Biochemist: Which surface of the target does the binder cover?

Structural biologist: A mostly helical, largely hydrophobic patch on the bacterial arabinose 5-phosphate isomerase KdsD. The binder, a 65-residue minibinder, has three helices. All structures and effects here come from computation rather than experiment.

Biochemist: The target is: MKRIRDIVGSRTEVYTVQKTDSVRRAAQEMTRRNVRAISVMDGDRLVGILSEWDIMTKVVAEGRDPDTTRVEEIMTPDPMTATPEATYAECLVTMLANDFQHLVVVTPEGKVLGTVSLGDLLSLDKKERDEALEFYEHFFQVY

The starting binder is: RAGFSITDEEIEEYLEEIYDARNDKEGLRSLGAEFENMAKRSPDSEDRDIFYELALIAYLIALRL

Co-folded model of the target and the binder:
């Protein structure tokens, strides 16, 4: 059974922003790192997640100034998290049940290991996802 | 199987529930939520894994509708 540590265990860098950073600075960091969501910190504590959707809908669409708007004003606070020991299925179910596109991976000690997207899980575990559907099809022979 | 966890017959019954709901997006999402809840309440890790897989199947079929 694949676990989330298999995704984040190969990563050596964790990209975050501070809740007091400007939205422009956060967007620049997201662009530089080629990520569509980024963990938001208060010092060393995880306090939120910021997505490109948040920036588009809460800043750009509302005519707010990205230089003076702080990340904490538009982020999703208290984001959904998973431990490294969570299975792919558990994380996918959580995301699908709640329509979440991202989870933050956090150790039991509170250390942020990274952000995982729904697309990351579906793409990286295509064989295991297909096996779950194949298990169902095999049992009932539905096509 | 150790004899104190979910049986093959019980798994078959759950898969039949999913099949019966296969054209009902809301019904499938409700089953997914039920299976997720069963996973969270299961003290056995193998049973938790099985219930999460059942939930995933239900949610994936619902997503395609």
């Amino acid at each position: 059974m694949k676990r989330i540590r298999d995704i984040v265990g190969s990563r050596t860098e964790v990209y975050t922003v501070q809740k007091t950073d400007s939205v422009r600075r956060a967007a620049q960091e997201m662009t530089r790192r080629n990520v569509r969501a980024i963990s938001v910190m208060d010092g060393d504590r995880l306090v939120g997640i910021l997505s490109e959707w948040d920036i588009m809908t809460k800043v750009v669409a509302e005519g707010r100034d990205p230089d003076t708007t702080r990340v904490e004003e538009i982020m999703t606070p208290d984001p959904m998290t998973a431990t490294p020991e969570a299975t792919y299925a558990e994380c996918l179910v959580t995301m699908l049940a709640n329509d979440f596109q991202h989870l933050v991976v956090v150790t039991p000690e509170g250390k942020v290991l990274g952000t995982v997207s729904l697309g990351d899980l579906l793409s990286l575990d295509k064989k295991e996802r297909d096996e779950a559907l194949e298990f169902y099809e095999h049992f009932f022979q539905v096509y | 199987r150790a004899g104190f966890s979910i049986t093959d017959e019980e798994i078959e019954e759950y898969l039949e529930e999913i099949y019966d709901a296969r054209n009902d997006k809301e019904g499938l999402r409700s089953l997914g939520a039920e299976f997720e809840n069963m996973a969270k309440r299961s003290p056995d890790s193998e049973d938790r894994d099985i219930f999460y897989e059942l939930a995933l199947i239900a949610y994936l079929i619902a997503l395609r509708l």

Each step alters the reference, the best design so far. Is I18V/L56Q/I57A predicted to weaken binding?

Structural biologist: Yes, and the complex cannot be modelled reliably. Binder I18 touches target Y136, I57 touches A132 and Y136, and L56 lies against A89, L92 and V93. Shrinking two side chains and making the third polar probably costs hydrophobic contact.

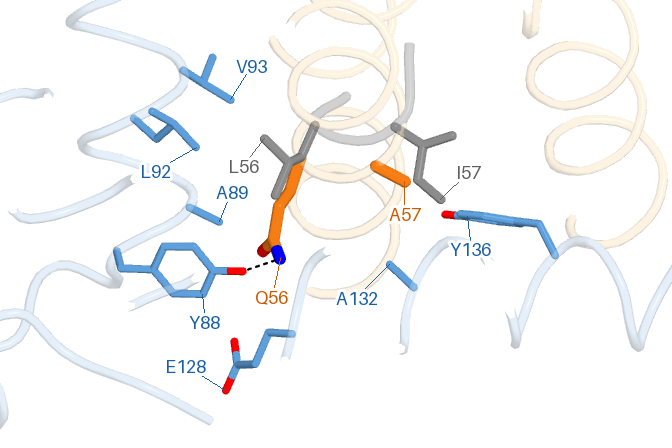
L56Q/I57A near target A89, L92, V93, A132 and Y136, with old side chains gray, new ones orange and target residues blue. The close-ups each come from a single predicted structure, whose polar contacts are dashed; the text counts only contacts that most of the models share.

Biochemist: Following K40I/I57M, how does the binder compare with the reference?

Structural biologist: It is predicted to bind better and becomes the reference. Position 40 has no lasting target contact either way, while M57 keeps target A132 and Y136. Binder Y19 gains Y136, I61 gains L133, and R64 forms a salt bridge with D130, though R29 loses its hydrogen bond to the A97 backbone. Flexible methionine may let helix 3 settle better, but either substitution could be responsible.

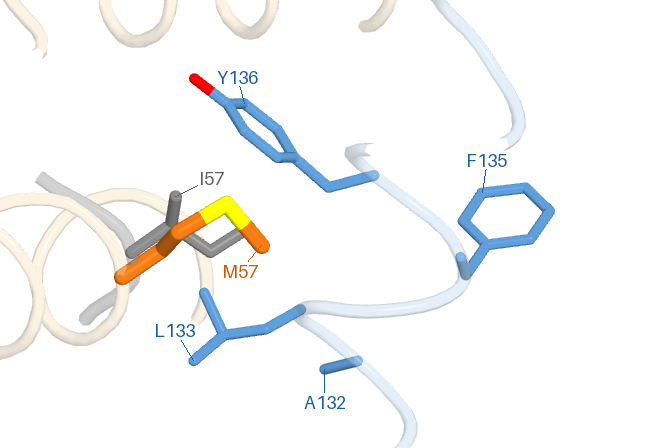
I57M beside target A132, L133 and Y136.

Biochemist: Is the effect of E12Y/E53T/L63K on affinity positive, negative or null?

Structural biologist: Strongly negative in the prediction, with no trustworthy placement. In the reference, E12 rests on target F139, E53 pairs with R129, and L63 grazes L96. Threonine cannot form that salt bridge, which may be part of the cost.

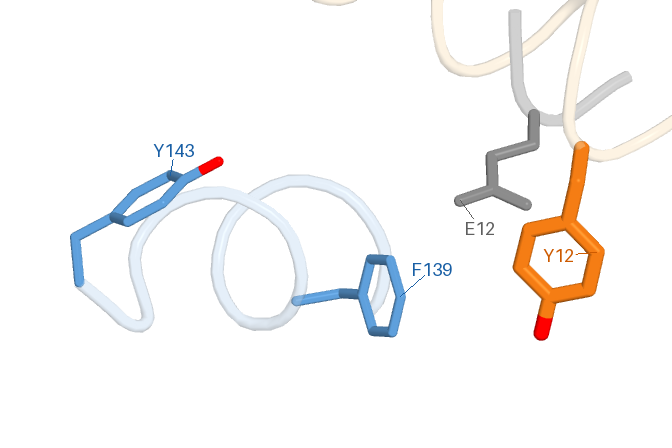
E12Y beside target F139 and Y143.

Biochemist: Does E53M/L56M/M57W make it a weaker binder?

Structural biologist: Yes, predicted to be far weaker, with an uncertain binding mode. The charge facing target R129 goes, L56's fit against A89, L92, V93 and R129 is altered, and tryptophan may be too bulky beside A132 and Y136.

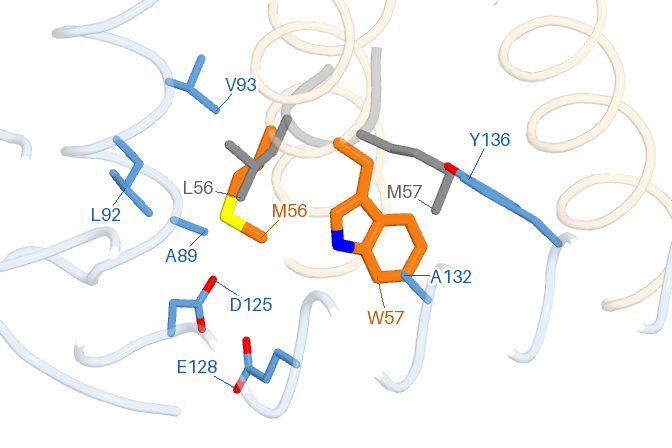
L56M/M57W among target A89, L92, V93, A132 and Y136.

Biochemist: How does I61R compare with the reference?

Structural biologist: It is expected to bind worse. Isoleucine sits against target L133 and Y136, whereas arginine finds no stable partner. The binder's E53 and R64 salt bridges also vanish, as does L56's contact with R129. A charge on this hydrophobic spot seems to unsettle much of helix 3.

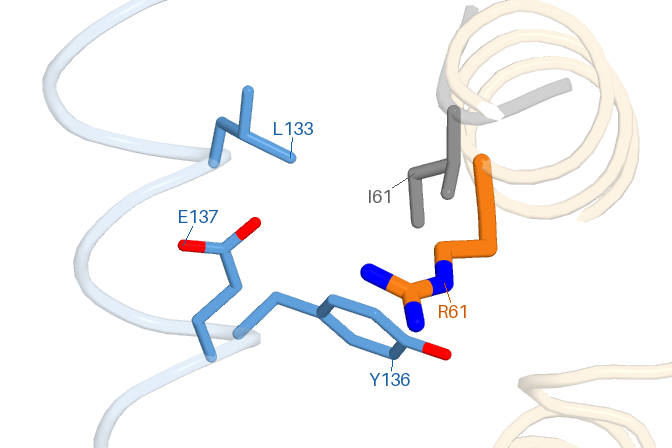
I61R near target L133, Y136 and E137.

Biochemist: What is the effect of L15F/E16Y/E53Y?

Structural biologist: Strongly negative for computed affinity, leaving no dependable complex. Binder L15 touches target Y136 and F140, and E16 touches F140. Three new rings could crowd the interface, and the salt bridge to R129 is again impossible.

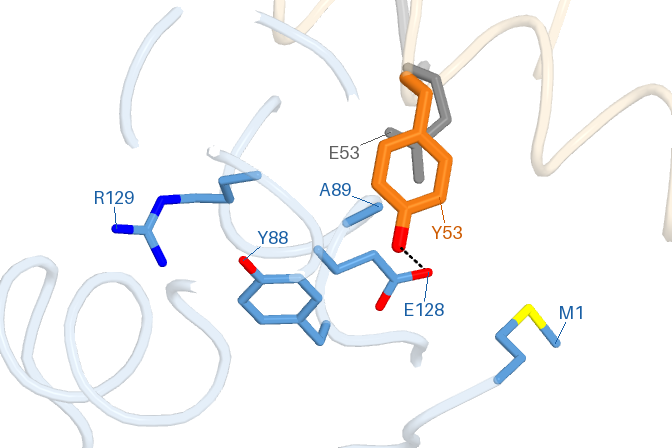
E53Y near target M1, E128 and R129.

Biochemist: Does E16V/Y52M weaken binding?

Structural biologist: Yes, in the prediction, and the binder's position becomes unclear. Its Y52 ring covers target E90 and V93, while E16 leans on F140. Methionine lacks that flat face and valine has less reach, so either could lose contact.

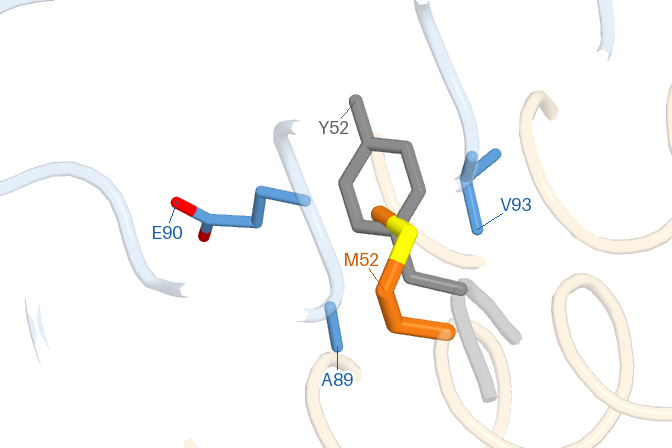
Y52M beside target A89, E90 and V93.

Biochemist: How does the binder fare after L15W/L56E?

Structural biologist: Its modelled binding is far worse, with no convincing arrangement. Tryptophan adds bulk by target Y136 and F140, and glutamate brings a charge against A89, L92 and V93, where shedding water is probably costly.

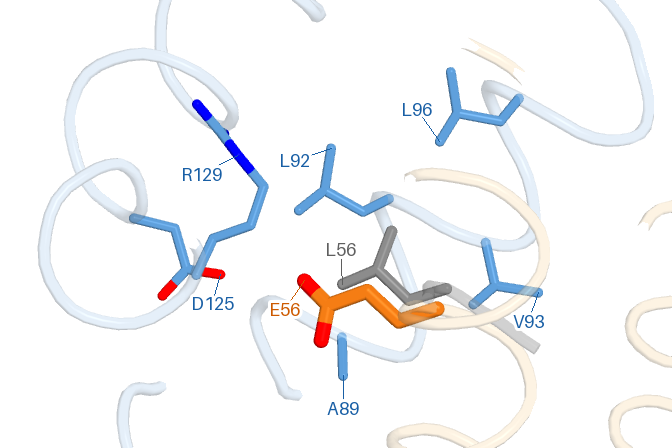
L56E near target A89, L92, V93 and R129.

Biochemist: Is E36D/E53D positive, negative or null?

Structural biologist: Strongly negative for predicted affinity, and the docking is unreliable. Both charges remain, but each side chain is one carbon shorter. Binder E36 lies on target V93 and E53 reaches R129, so length may matter at one or both.

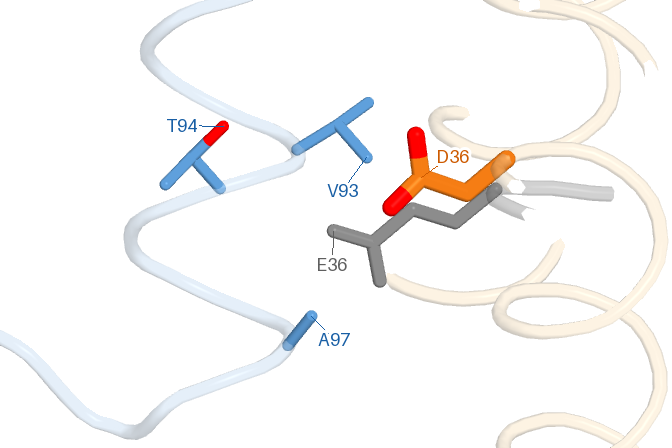
E36D near target V93, T94 and A97.

Biochemist: Does L56D alone make it a weaker binder?

Structural biologist: Yes, far weaker by prediction, with no credible complex. Leucine's contacts with target A89, L92 and V93 are hydrophobic, and nearby R129 apparently cannot compensate for placing an acid there. Aspartate is also a poor helix former.

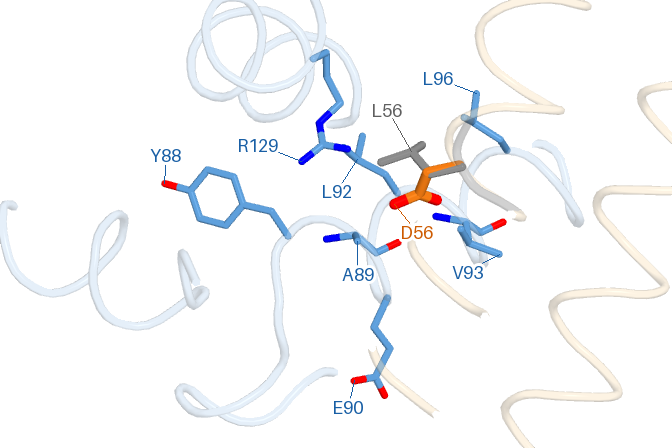
L56D, laid onto the earlier design's pose, near target A89, L92, V93 and R129.

Biochemist: Following E36L/L63V, how does it compare?

Structural biologist: It is predicted to bind worse than the reference. Binder L36 still meets target V93, V63 still only brushes L96, and R29 even gains a salt bridge with D99. These contacts don't explain the decline.

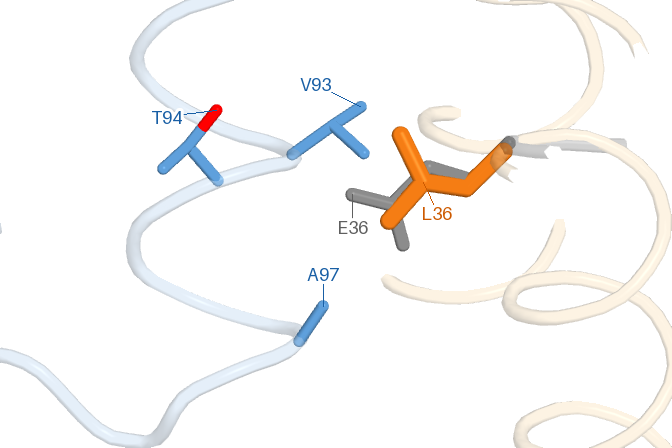
E36L near target V93, T94 and A97.

Biochemist: What effect does E16Y/R29M have on affinity?

Structural biologist: A strongly negative one in the model, which cannot place the binder with confidence. Binder E16 contacts target F140, while R29 only skims L96 and A97. Both variants carrying E16Y fare badly, but neither isolates it.

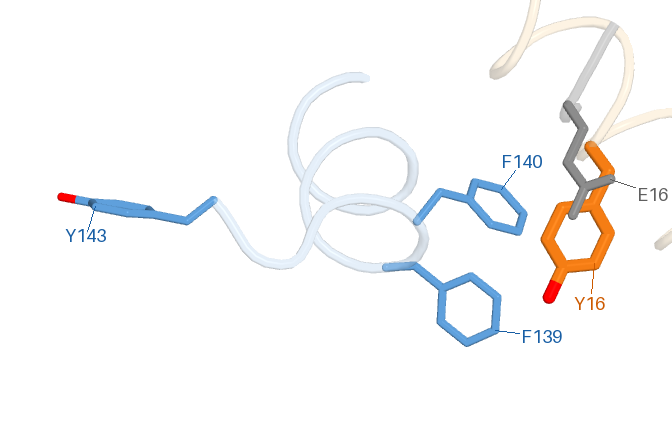
E16Y beside target F139, F140 and Y143.

Biochemist: Does L15Y weaken binding?

Structural biologist: No, it is predicted to strengthen it, and this becomes the reference. Tyrosine keeps leucine's partners, target Y136 and F140, plausibly giving those rings a broader face. Binder M57 gains L133, L60 gains L96, and R29 regains the A97 backbone, although the R64 salt bridge is lost. Earlier rings at 15 came with other substitutions, so their own effect is unknown.

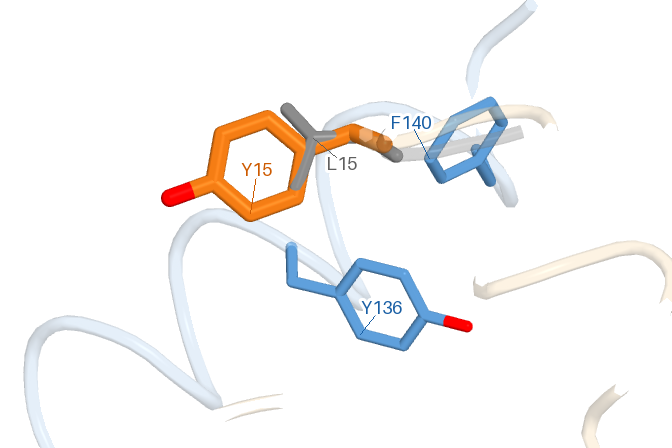
L15Y beside target Y136 and F140.

Biochemist: How does G3N/Y19F/L60Y compare with that reference?

Structural biologist: It is predicted to bind far better and takes over as the reference. Position 3, in a loop, has no persistent target contact before or after. Binder Y19 touches target Y136 and F140 and makes a backbone hydrogen bond with Y136; F19 instead lies against E137, F140 and Q141. Y60 gives up leucine's contact with L96, keeps R129 and hydrogen-bonds to D130.

Elsewhere, binder M57 gains target R129, L63 gains L122, and R64 pairs with D130 again, while L56 loses V93 and I61 loses Y136. The new polar contacts may help, but no single substitution can take the credit.

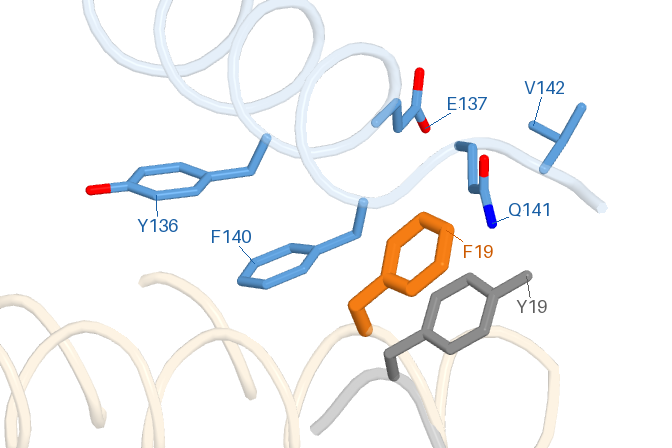
Y19F near target Y136, E137, F140 and Q141.

Biochemist: Is N37R/I61R/R64S positive, negative or null?

Structural biologist: Strongly negative for expected affinity, with no well-defined complex. Binder N37 has no regular target partner, but I61 covers L133 and R64 pairs with D130. Serine forfeits that salt bridge, and I61R is already unfavorable alone in an earlier reference.

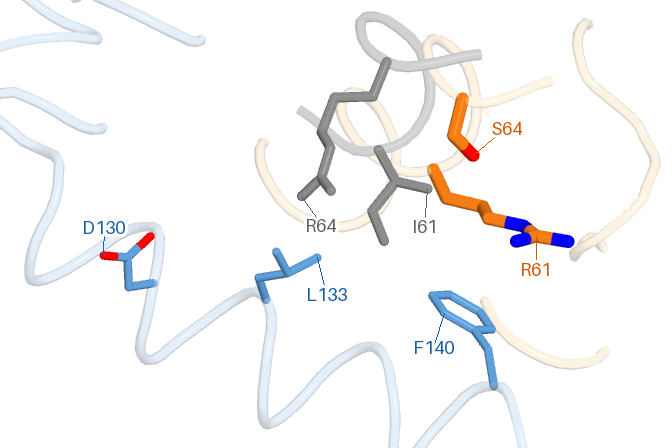
I61R/R64S near target D130 and L133.

Biochemist: Does F19W/E53Y make it a weaker binder?

Structural biologist: Yes, much weaker as modelled, and its placement is doubtful. Tryptophan may not fit where F19 meets target E137, F140 and Q141, and tyrosine removes the charge facing R129.

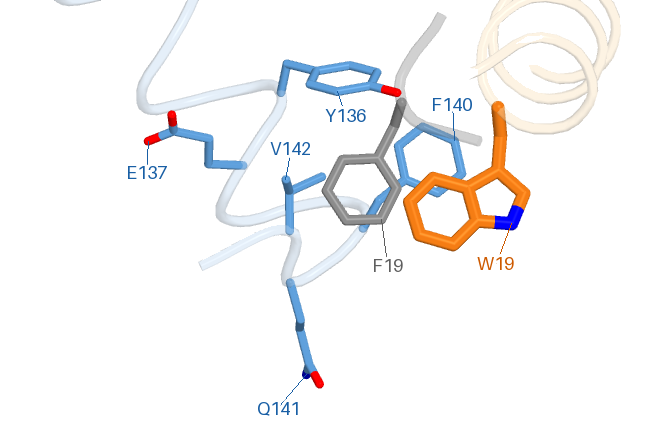
F19W near target E137, F140 and Q141.

Biochemist: Following E36H, how does it compare?

Structural biologist: It is predicted to bind comparably, so the reference stays. Histidine rests on target V93 just as glutamate does, suggesting that the negative charge is dispensable.

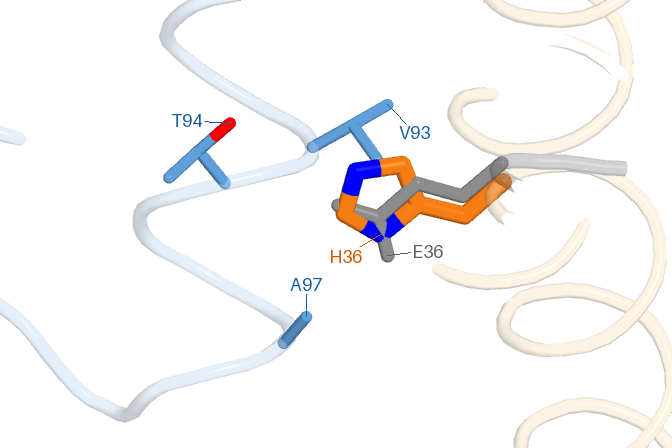
E36H near target V93, T94 and A97.

Biochemist: Which design is best overall?

Structural biologist: The one carrying G3N/L15Y/Y19F/K40I/I57M/L60Y, with a confidently modelled interface and predicted binding far better than at the start.

Its sequence is: RANFSITDEEIEEYYEEIFDARNDKEGLRSLGAEFENMAIRSPDSEDRDIFYELALMAYYIALRL

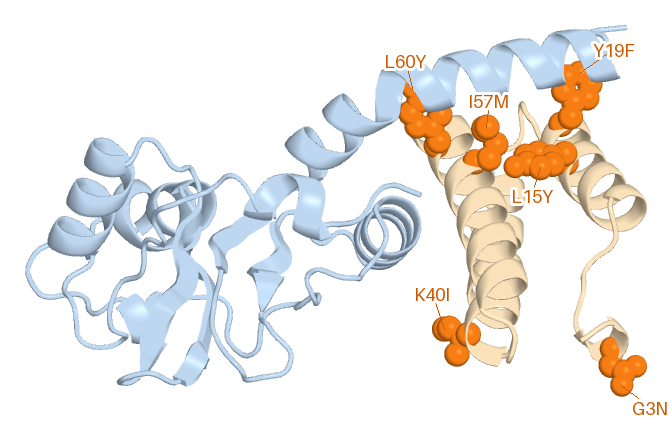
The whole final complex, with the target pale blue, the binder pale orange and side chains that differ from the start as orange spheres.

Biochemist: So what does this target want from a binder?

Structural biologist: The predictions favor a hydrophobic face on helix 3. Binder Y52, A55, L56 and Y59 cover the target patch from A89 to A97, M57 and I61 meet L133, and L63 reaches L96 and L122. Alongside these, they favor polar partners for the target's charges: E53 for R129, and Y60 and R64 for D130. On helix 1, they favor tyrosine at 15 against target Y136 and F140, with phenylalanine at 19 also meeting F140.

The clearest things to avoid are aspartate at binder position 56 and arginine at 61, each unfavorable alone. Every variant replacing E53 or introducing tryptophan is also predicted to bind far worse, though always with other substitutions present. Position 36 accepts histidine with no predicted gain.